Scientist: A proline in a loop of bacterial ribosome-binding factor A sits amid the light-chain loops of an antibody Fv, with a lysine and arginines close by.

The target sequence is: MTNRTERIGRLMQEKIGALIVEGRIKDPRVNPFLSVTRVSVSRDLAWAEVYISTFKPEANLAKGVEGLQSAAGFIQSQLASLMKLRQTPRLRFHDDLSIKEGFEIVKKIEDLNHGHAEGQ

The starting heavy and light chains are: VH: EVKLEESGGGLVQPGGSMKLSCAASGFTLGDSWMDWVRQSPEKGLEWVAEIDGPSDDSAIHYAESVKGRFTVSRDDSKSSVYLQMNSLRAEDTGIYYCSGIAFAYWGQGTLVTVSA VL: QVVLTQSPGIMSASPGEKVTITCSASSSLFVIYWFQQKPGTSPKLWIYSTDDLASGVPARFRGSGSGTSYSLTISRMEAEDAATYYCQQYDKYPYTFGGGTKLEIK

A model of the two together, with the target as the first chain:
């Protein structure tokens, strides 16, 4: 069960990411620079928690999350078609600030150490 | 790289017909929605029509000014979108662009002149 | 339909001046887009989702606003910034553009 939900989560991450990059989501708050960092699927496949980040430090992540949440029904419908699941999880979108915070720490270290960073 | 190229424009008399083409390269047209936008000195930039991808039932939307006269279509095997324009009027004169991936990419435009 | 009103219609700025272009919407929107167009070329996406710079856009550009009031600001005008700027919404059908602001270099 854990391996199954982890595989479903990774596949959902790939498919949702593709919808974003291909411009398939018709909400002007959603742009191709948003990325799905992880998807956590409940054991009963009722819910999926989808975590969103961006590589642009100045981008407004909250608006992107709002746009994706507004399109959650469309995204769920696309996933149902693409993945052929018995039950397609309902989607809840969240910001993932860990990548942005990690990037800022690495950049500060690089600025201090002249181009060398000790990352995770 | 993504490229869009419009063709098929030219001179046409009022009441006439014309078909524009938009060829896409550098990305799979696939399930992307595509838009037609025109530009004239009198009205500036004006959205004309949109066609969705096949997974969205190829839904079509028109500006009220062209509804009933213009028809948009797509041929995914040729990575192309088309705009069939009938019953053309002088106010349809302008440069016609196709645009894709949430208006991130635009073609060079093709000039349509409707003149008696 | 949502009417976008840009102001001013035309303006001139000297190199180094701050430039502000406004876009007012007839009803509330989530975001707006900005396009730059130079003579003989097609519009180019400049700022998406109100405040996110498109790729290759210089950092002197800034987008801001919410609801019915939006702006594009250039902190220090450069000669290459002379162009016509359009705001756009595709929040609601029919999609609409502003009338444009022609920005000239003095």
């Amino acid at each position: 069960m854990t391996n199954r939900t982890e595989r479903i989560g990774r596949l959902m991450q790939e498919k949702i990411g593709a919808l974003i990059v291909e411009g398939r989501i018709k909400d002007p708050r959603v742009n191709p620079f948003l990325s799905v960092t992880r998807v956590s699927v409940s054991r009963d496949l009722a819910w999926a928690e989808v975590y969103i980040s961006t590589f642009k430090p100045e981008a407004n992540l909250a608006k992107g999350v709002e746009g994706l949440q507004s399109a959650a029904g469309f995204i769920q419908s696309q996933l149902a078609s693409l993945m052929k699941l018995r039950q397609t999880p309902r989607l809840r979108f969240h910001d993932d600030l860990s990548i942005k915070e990690g990037f800022e720490i690495v950049k500060k270290i690089e600025d201090l150490n002249h181009g060398h960073a000790e990352g995770q | 790289e993504v490229k869009l190229e419009e063709s098929g424009g030219g001179l046409v008399q009022p009441g006439g017909s014309m078909k524009l083409s938009c060829a896409a390269s550098g990305f799979t047209l696939g399930d992307s929605w595509m838009d037609w936008v025109r530009q004239s000195p009198e009205k500036g930039l004006e959205w004309v029509a949109e066609i969705d991808g096949p997974s969205d039932d190829s839904a079509i939307h028109y500006a009220e000014s062209v509804k009933g006269r213009f028809t948009v279509s797509r041929d995914d095997s040729k990575s192309s979108v088309y705009l069939q324009m009938n019953s053309l009027r002088a106010e349809d004169t302008g440069i016609y662009y196709c645009s894709g991936i949430a208006f991130a990419y635009w073609g060079q435009g093709t000039l349509v002149t409707v003149s008696a | 339909q949502v009417v976008l009103t840009q102001s001013p219609g035309i303006m001139s700025a000297s190199p180094g001046e701050k430039v502000t272009i406004t876009c007012s919407a007839s009803s509330s929107l989530f975001v707006i887009y900005w396009f730059q167009q130079k003579p003989g070329t097609s519009p180019k996406l400049w700022i998406y989702s109100t405040d996110d710079l498109a790729s290759g856009v210089p950092a002197r550009f800034r987008g801001s606003g919410s609801g019915t009031s939006y702006s594009l600001t250039i902190s220090r005008m450069e000669a290459e910034d002379a162009a016509t700027y359009y705001c756009q919404q595709y929040d609601k059908y029919p999609y609409t553009f502003g009338g444009g602001t022609k920005l000239e270099i003095k």

What holds them together?

Colleague: Every structure and binding effect here is a prediction, not a measurement. Numbering runs sequentially along each chain. The proline is target P28, surrounded by light V31, Y33, S49, Y90 and D91. Heavy E50 and D52 form salt bridges with target K26, and heavy D31 and D56 with target R24, while heavy W33 lies against that same stretch.

Scientist: How does the first trial, heavy D56S with light Y48W, alter the interaction?

Colleague: It is predicted to enhance it. In CDR-H2, serine gives up the salt bridge to target R24 and only grazes target F74, and heavy D31 loses a backbone hydrogen bond to R24. At framework position light 48, tyrosine lies against target N31 and F33, whereas tryptophan covers N31 and P32. A broader ring may suit that proline, but neither substitution can be credited alone. Both carry forward into the parent, the best design so far.

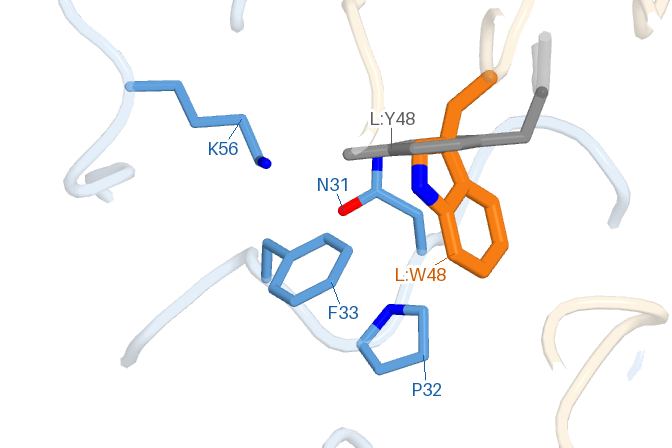
Light Y48W beside target N31, P32 and F33, with the old side chain gray, the new one orange and target residues blue. These views use one predicted model apiece and draw its polar contacts as dashes; the description keeps to bonds found in a majority of the models.

Scientist: Does light S49Y/Y90V bind less well than the parent?

Colleague: Yes, far less well in the prediction. In the parent, S49 of CDR-L2 hydrogen-bonds to the backbone of target P28, and Y90 of CDR-L3 packs against that proline. The variant has no reliable pose, so its contacts are unknown. Tyrosine might crowd the loop, or valine might leave a gap. The parent stays.

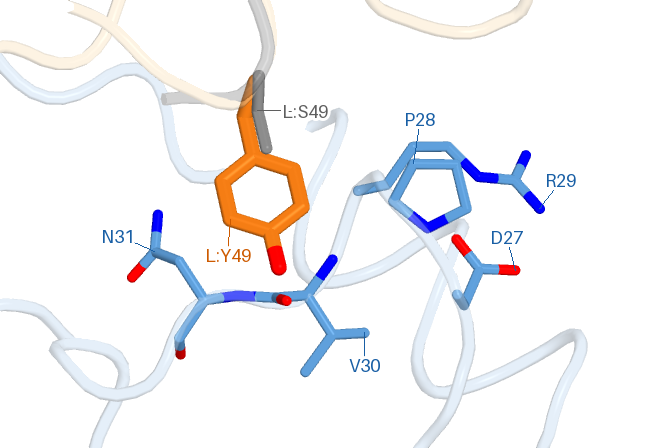
Light S49Y, overlaid on the parent's pose, near target P28, R29 and N31.

Scientist: How would you rate light S49R/Y93R?

Colleague: Very harmful to predicted binding, so neither is kept. Besides the serine's hydrogen bond, it replaces the one from Y93 in CDR-L3 to target K26, and the complex cannot be modelled with confidence. Arginines could be unwelcome near target K26 and R29, though their separate effects are unknown.

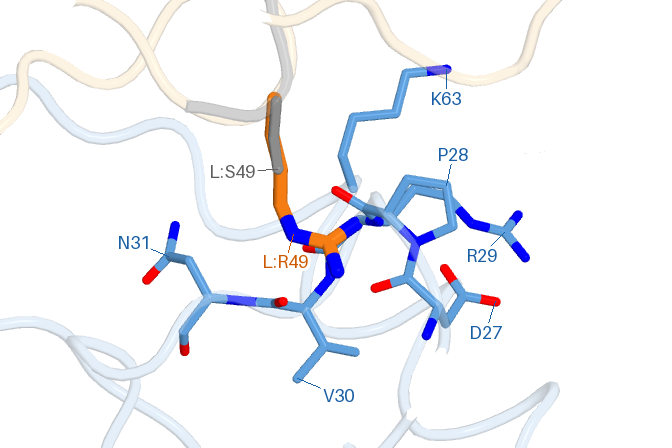
Light S49R, overlaid on the parent's pose, near target P28, R29 and K63.

Scientist: Does light S49K/D91T loosen the hold on the target?

Colleague: Yes, the predicted hold is much weaker, and the pair is dropped. D91 in CDR-L3 only brushes target P28 in the parent, while S49 bonds to its backbone. No dependable pose emerges. I suspect the long lysine, since position 49 recurs in these setbacks, but threonine may contribute.

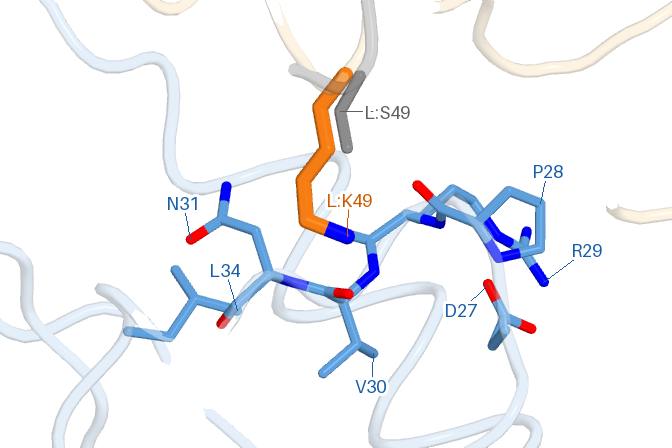
Light S49K, overlaid on the parent's pose, near target P28, R29 and N31.

Scientist: What does heavy S32D do to the interaction?

Colleague: It is predicted to diminish it greatly, leaving no trustworthy pose. This CDR-H1 serine hydrogen-bonds to the backbone of target E22. Aspartate cannot donate a side-chain hydrogen bond as a hydroxyl does, and it is larger, so it may fit poorly there. Serine stays.

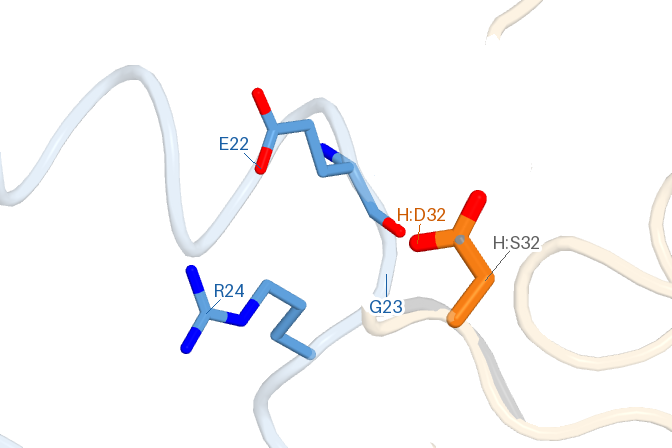
Heavy S32D, overlaid on the parent's pose, near target E22, G23 and R24.

Scientist: Is heavy S32E a weaker binder than the parent?

Colleague: Yes, it is expected to be far weaker, and is set aside. Glutamate also removes the hydroxyl that bonds to target E22, and its placement is uncertain. Extra reach evidently offers no rescue, even with the positive target R24 nearby.

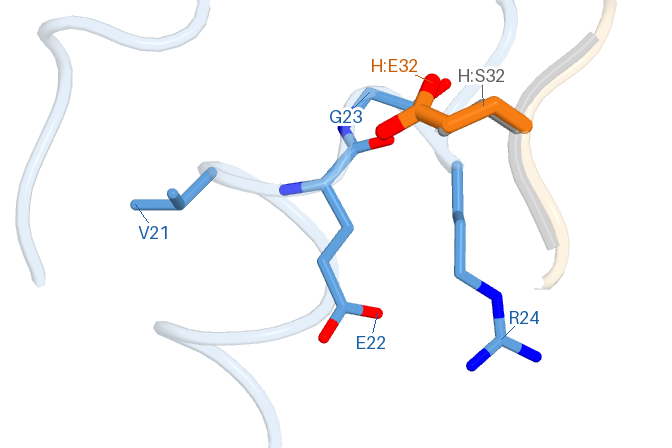
Heavy S32E, overlaid on the parent's pose, near target E22, G23 and R24.

Scientist: What is your verdict on heavy S32W/S55L?

Colleague: Most likely very harmful, by the prediction, so the parent stands. S55 in CDR-H2 makes only glancing contact with target Q78, and the variant yields no credible pose. Leucine's share is unknown. Still, tryptophan is uncharged, so what the replacements at heavy 32 have in common is greater size and a missing hydroxyl, which may matter more than charge.

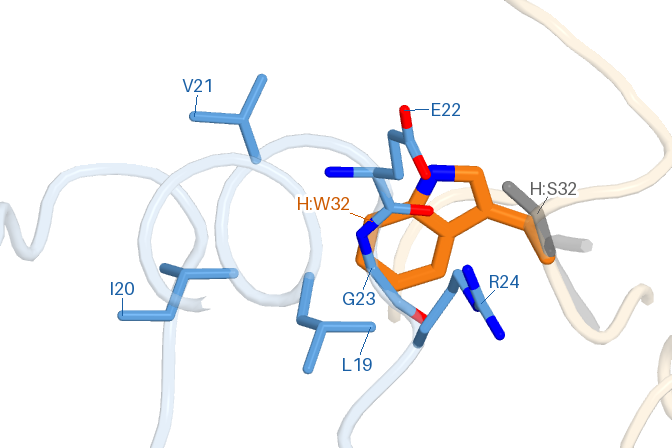
Heavy S32W, overlaid on the parent's pose, near target V21, E22, G23 and R24.

Scientist: Does heavy D52E with light S49I reduce the grip?

Colleague: Yes, the computed grip falls sharply, and neither is retained. Heavy D52 in CDR-H2 pairs with target K26, and glutamate keeps the charge but lengthens the side chain. Isoleucine cannot make the serine's bond to target P28. Without a reliable pose, I cannot divide the blame.

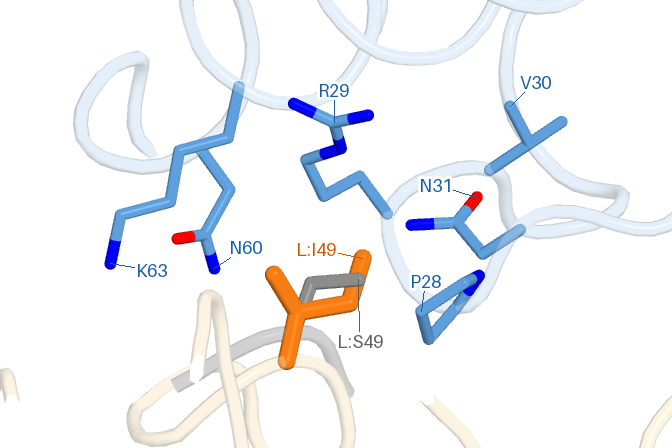
Light S49I near target P28, R29, V30 and N31.

Scientist: How does light S49L alone affect the interaction?

Colleague: It greatly diminishes the predicted interaction, again with no settled pose, and is discarded. This isolates position 49: replacing the serine can be enough. Aromatic, basic and aliphatic replacements all accompany large losses, suggesting that this spot beside the target P28 backbone needs something small that can hydrogen-bond. It also means the earlier pairs say little about their other substitutions.

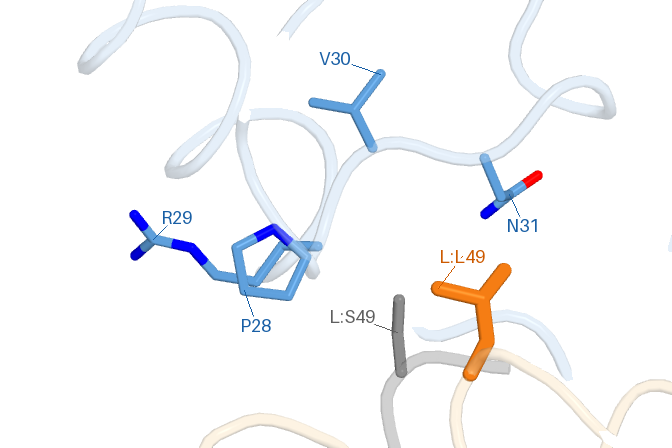
Light S49L near target P28, R29, V30 and N31.

Scientist: Does light F30D bind less well than the parent?

Colleague: Yes, far less well, as modelled, so phenylalanine remains. In CDR-L1, its ring packs against target R29. Aspartate could in principle form a salt bridge there, but no convincing pose appears. Arginine also offers a flat guanidinium group and a hydrocarbon stem, which an aromatic ring probably uses better here.

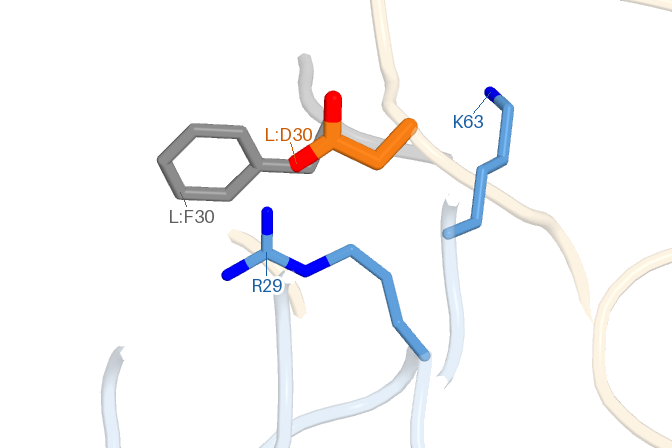
Light F30D near target R29 and K63.

Scientist: How do you rate light Y90W?

Colleague: Highly beneficial to predicted binding, and it becomes the parent. Tyrosine packs on target P28, while tryptophan extends across K26, D27 and P28. Light S49 also gains a hydrogen bond to target N31. Proline rings sit well against aromatic faces, and the larger indole plausibly fills more space along this loop, helping the neighbouring residues settle.

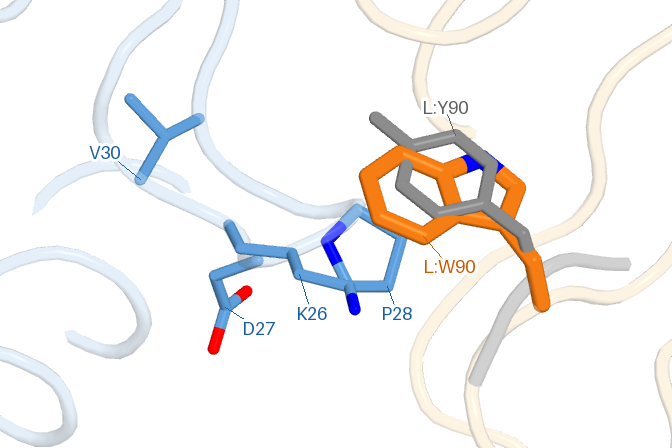
Light Y90W beside target K26, D27 and P28.

Scientist: Does heavy A104I with light W48Y weaken the hold?

Colleague: Yes, the predicted hold is reduced, and both are dropped. Heavy 104, in CDR-H3, has no consistent target contact as either residue. Light W48 spans target N31, P32 and F33 in the current parent, but tyrosine keeps only P32, and the bond from light S49 to N31 disappears. That agrees with the first trial in favoring tryptophan, although an indirect effect of isoleucine remains possible.

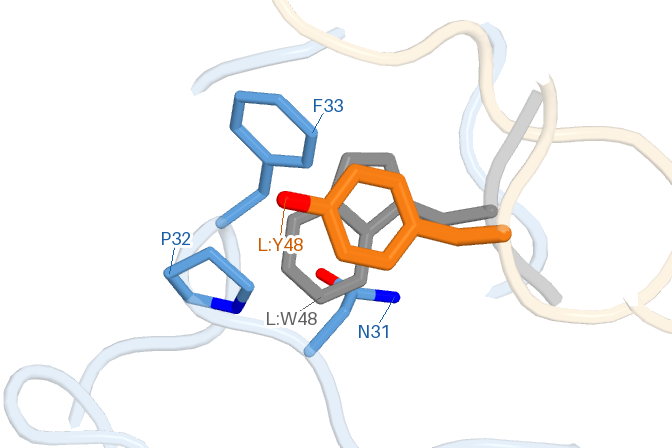
Light W48Y beside target N31, P32 and F33.

Scientist: What does light V31A do to the interaction?

Colleague: It is expected to diminish it, so valine stays. In CDR-L1, valine packs against target P28, R29 and K63, whereas alanine reaches only P28. Light D52 picks up packing on target N31, but light S49 loses its hydrogen bond to that residue. Valine's branches probably fill space between the proline and the long basic side chains that a methyl group leaves open.

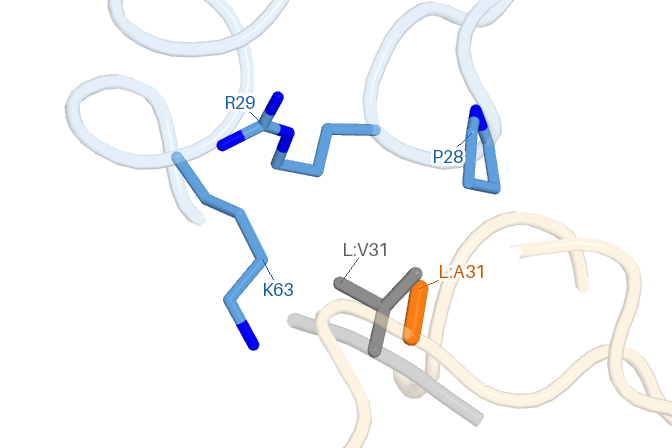
Light V31A beside target P28, R29 and K63.

Scientist: Does light D52F bind less well than the parent?

Colleague: No, it is predicted to bind better, and it is kept. This CDR-L2 aspartate hydrogen-bonds to target N31 and touches F33. Phenylalanine gives up that bond but packs against target N31, F33, L34, T54, K56, A59 and N60. Nearby, light S49 gains packing on target R29, and light D51 exchanges its salt bridge with target K63 for contact with A59 and a hydrogen bond to the N60 backbone. Filling this partly hydrophobic patch seems to outweigh the lost polar contacts.

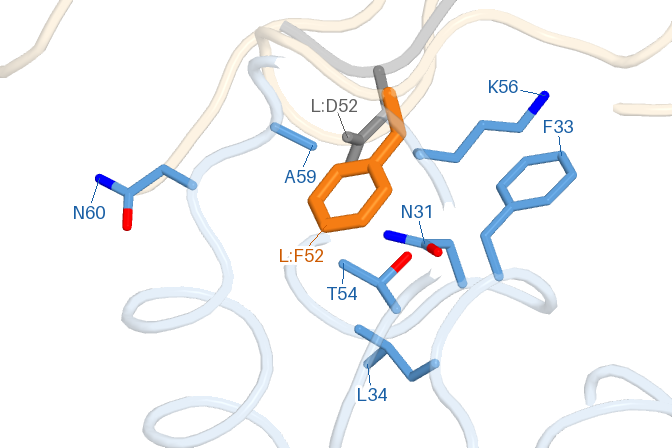
Light D52F among target N31, F33, L34, T54, K56, A59 and N60.

Scientist: Which design comes out best overall?

Colleague: The one carrying heavy D56S and light Y48W/D52F/Y90W. It is predicted to bind far better than the start, with a confidently modelled interface.

Its sequences are: VH: EVKLEESGGGLVQPGGSMKLSCAASGFTLGDSWMDWVRQSPEKGLEWVAEIDGPSSDSAIHYAESVKGRFTVSRDDSKSSVYLQMNSLRAEDTGIYYCSGIAFAYWGQGTLVTVSA VL: QVVLTQSPGIMSASPGEKVTITCSASSSLFVIYWFQQKPGTSPKLWIWSTDFLASGVPARFRGSGSGTSYSLTISRMEAEDAATYYCQQWDKYPYTFGGGTKLEIK

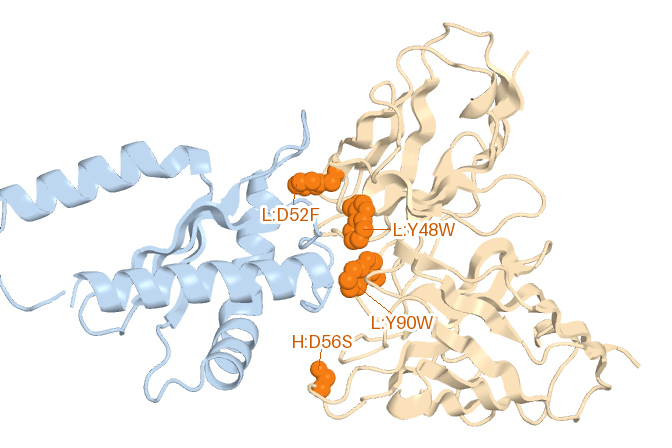
The whole final complex, with the target pale blue, the binder pale orange and side chains that differ from the start as orange spheres.

Scientist: So what does this target want from a binder?

Colleague: The predictions favor close packing along the target loop from K26 to L34. That means tryptophan at light 90 and Y33 of the same chain against target P28, with light V31 and aromatic F30 against target R29. Phenylalanine suits light 52 near target F33 and L34, and tryptophan probably suits light 48 over target P32.

Polar contacts complete the modelled interface. Heavy E50 and D52 and light Y93 hold target K26, with heavy W33 packed alongside. Heavy D31 pairs with target R24, and light R62 with target E58.

The predictions also favor small serines at light 49 and heavy 32, although the latter's bond to target E22 is not evident in the final model. Avoid enlarging either serine, trimming light V31, or trading the ring of light F30 for an acid simply because an arginine is near.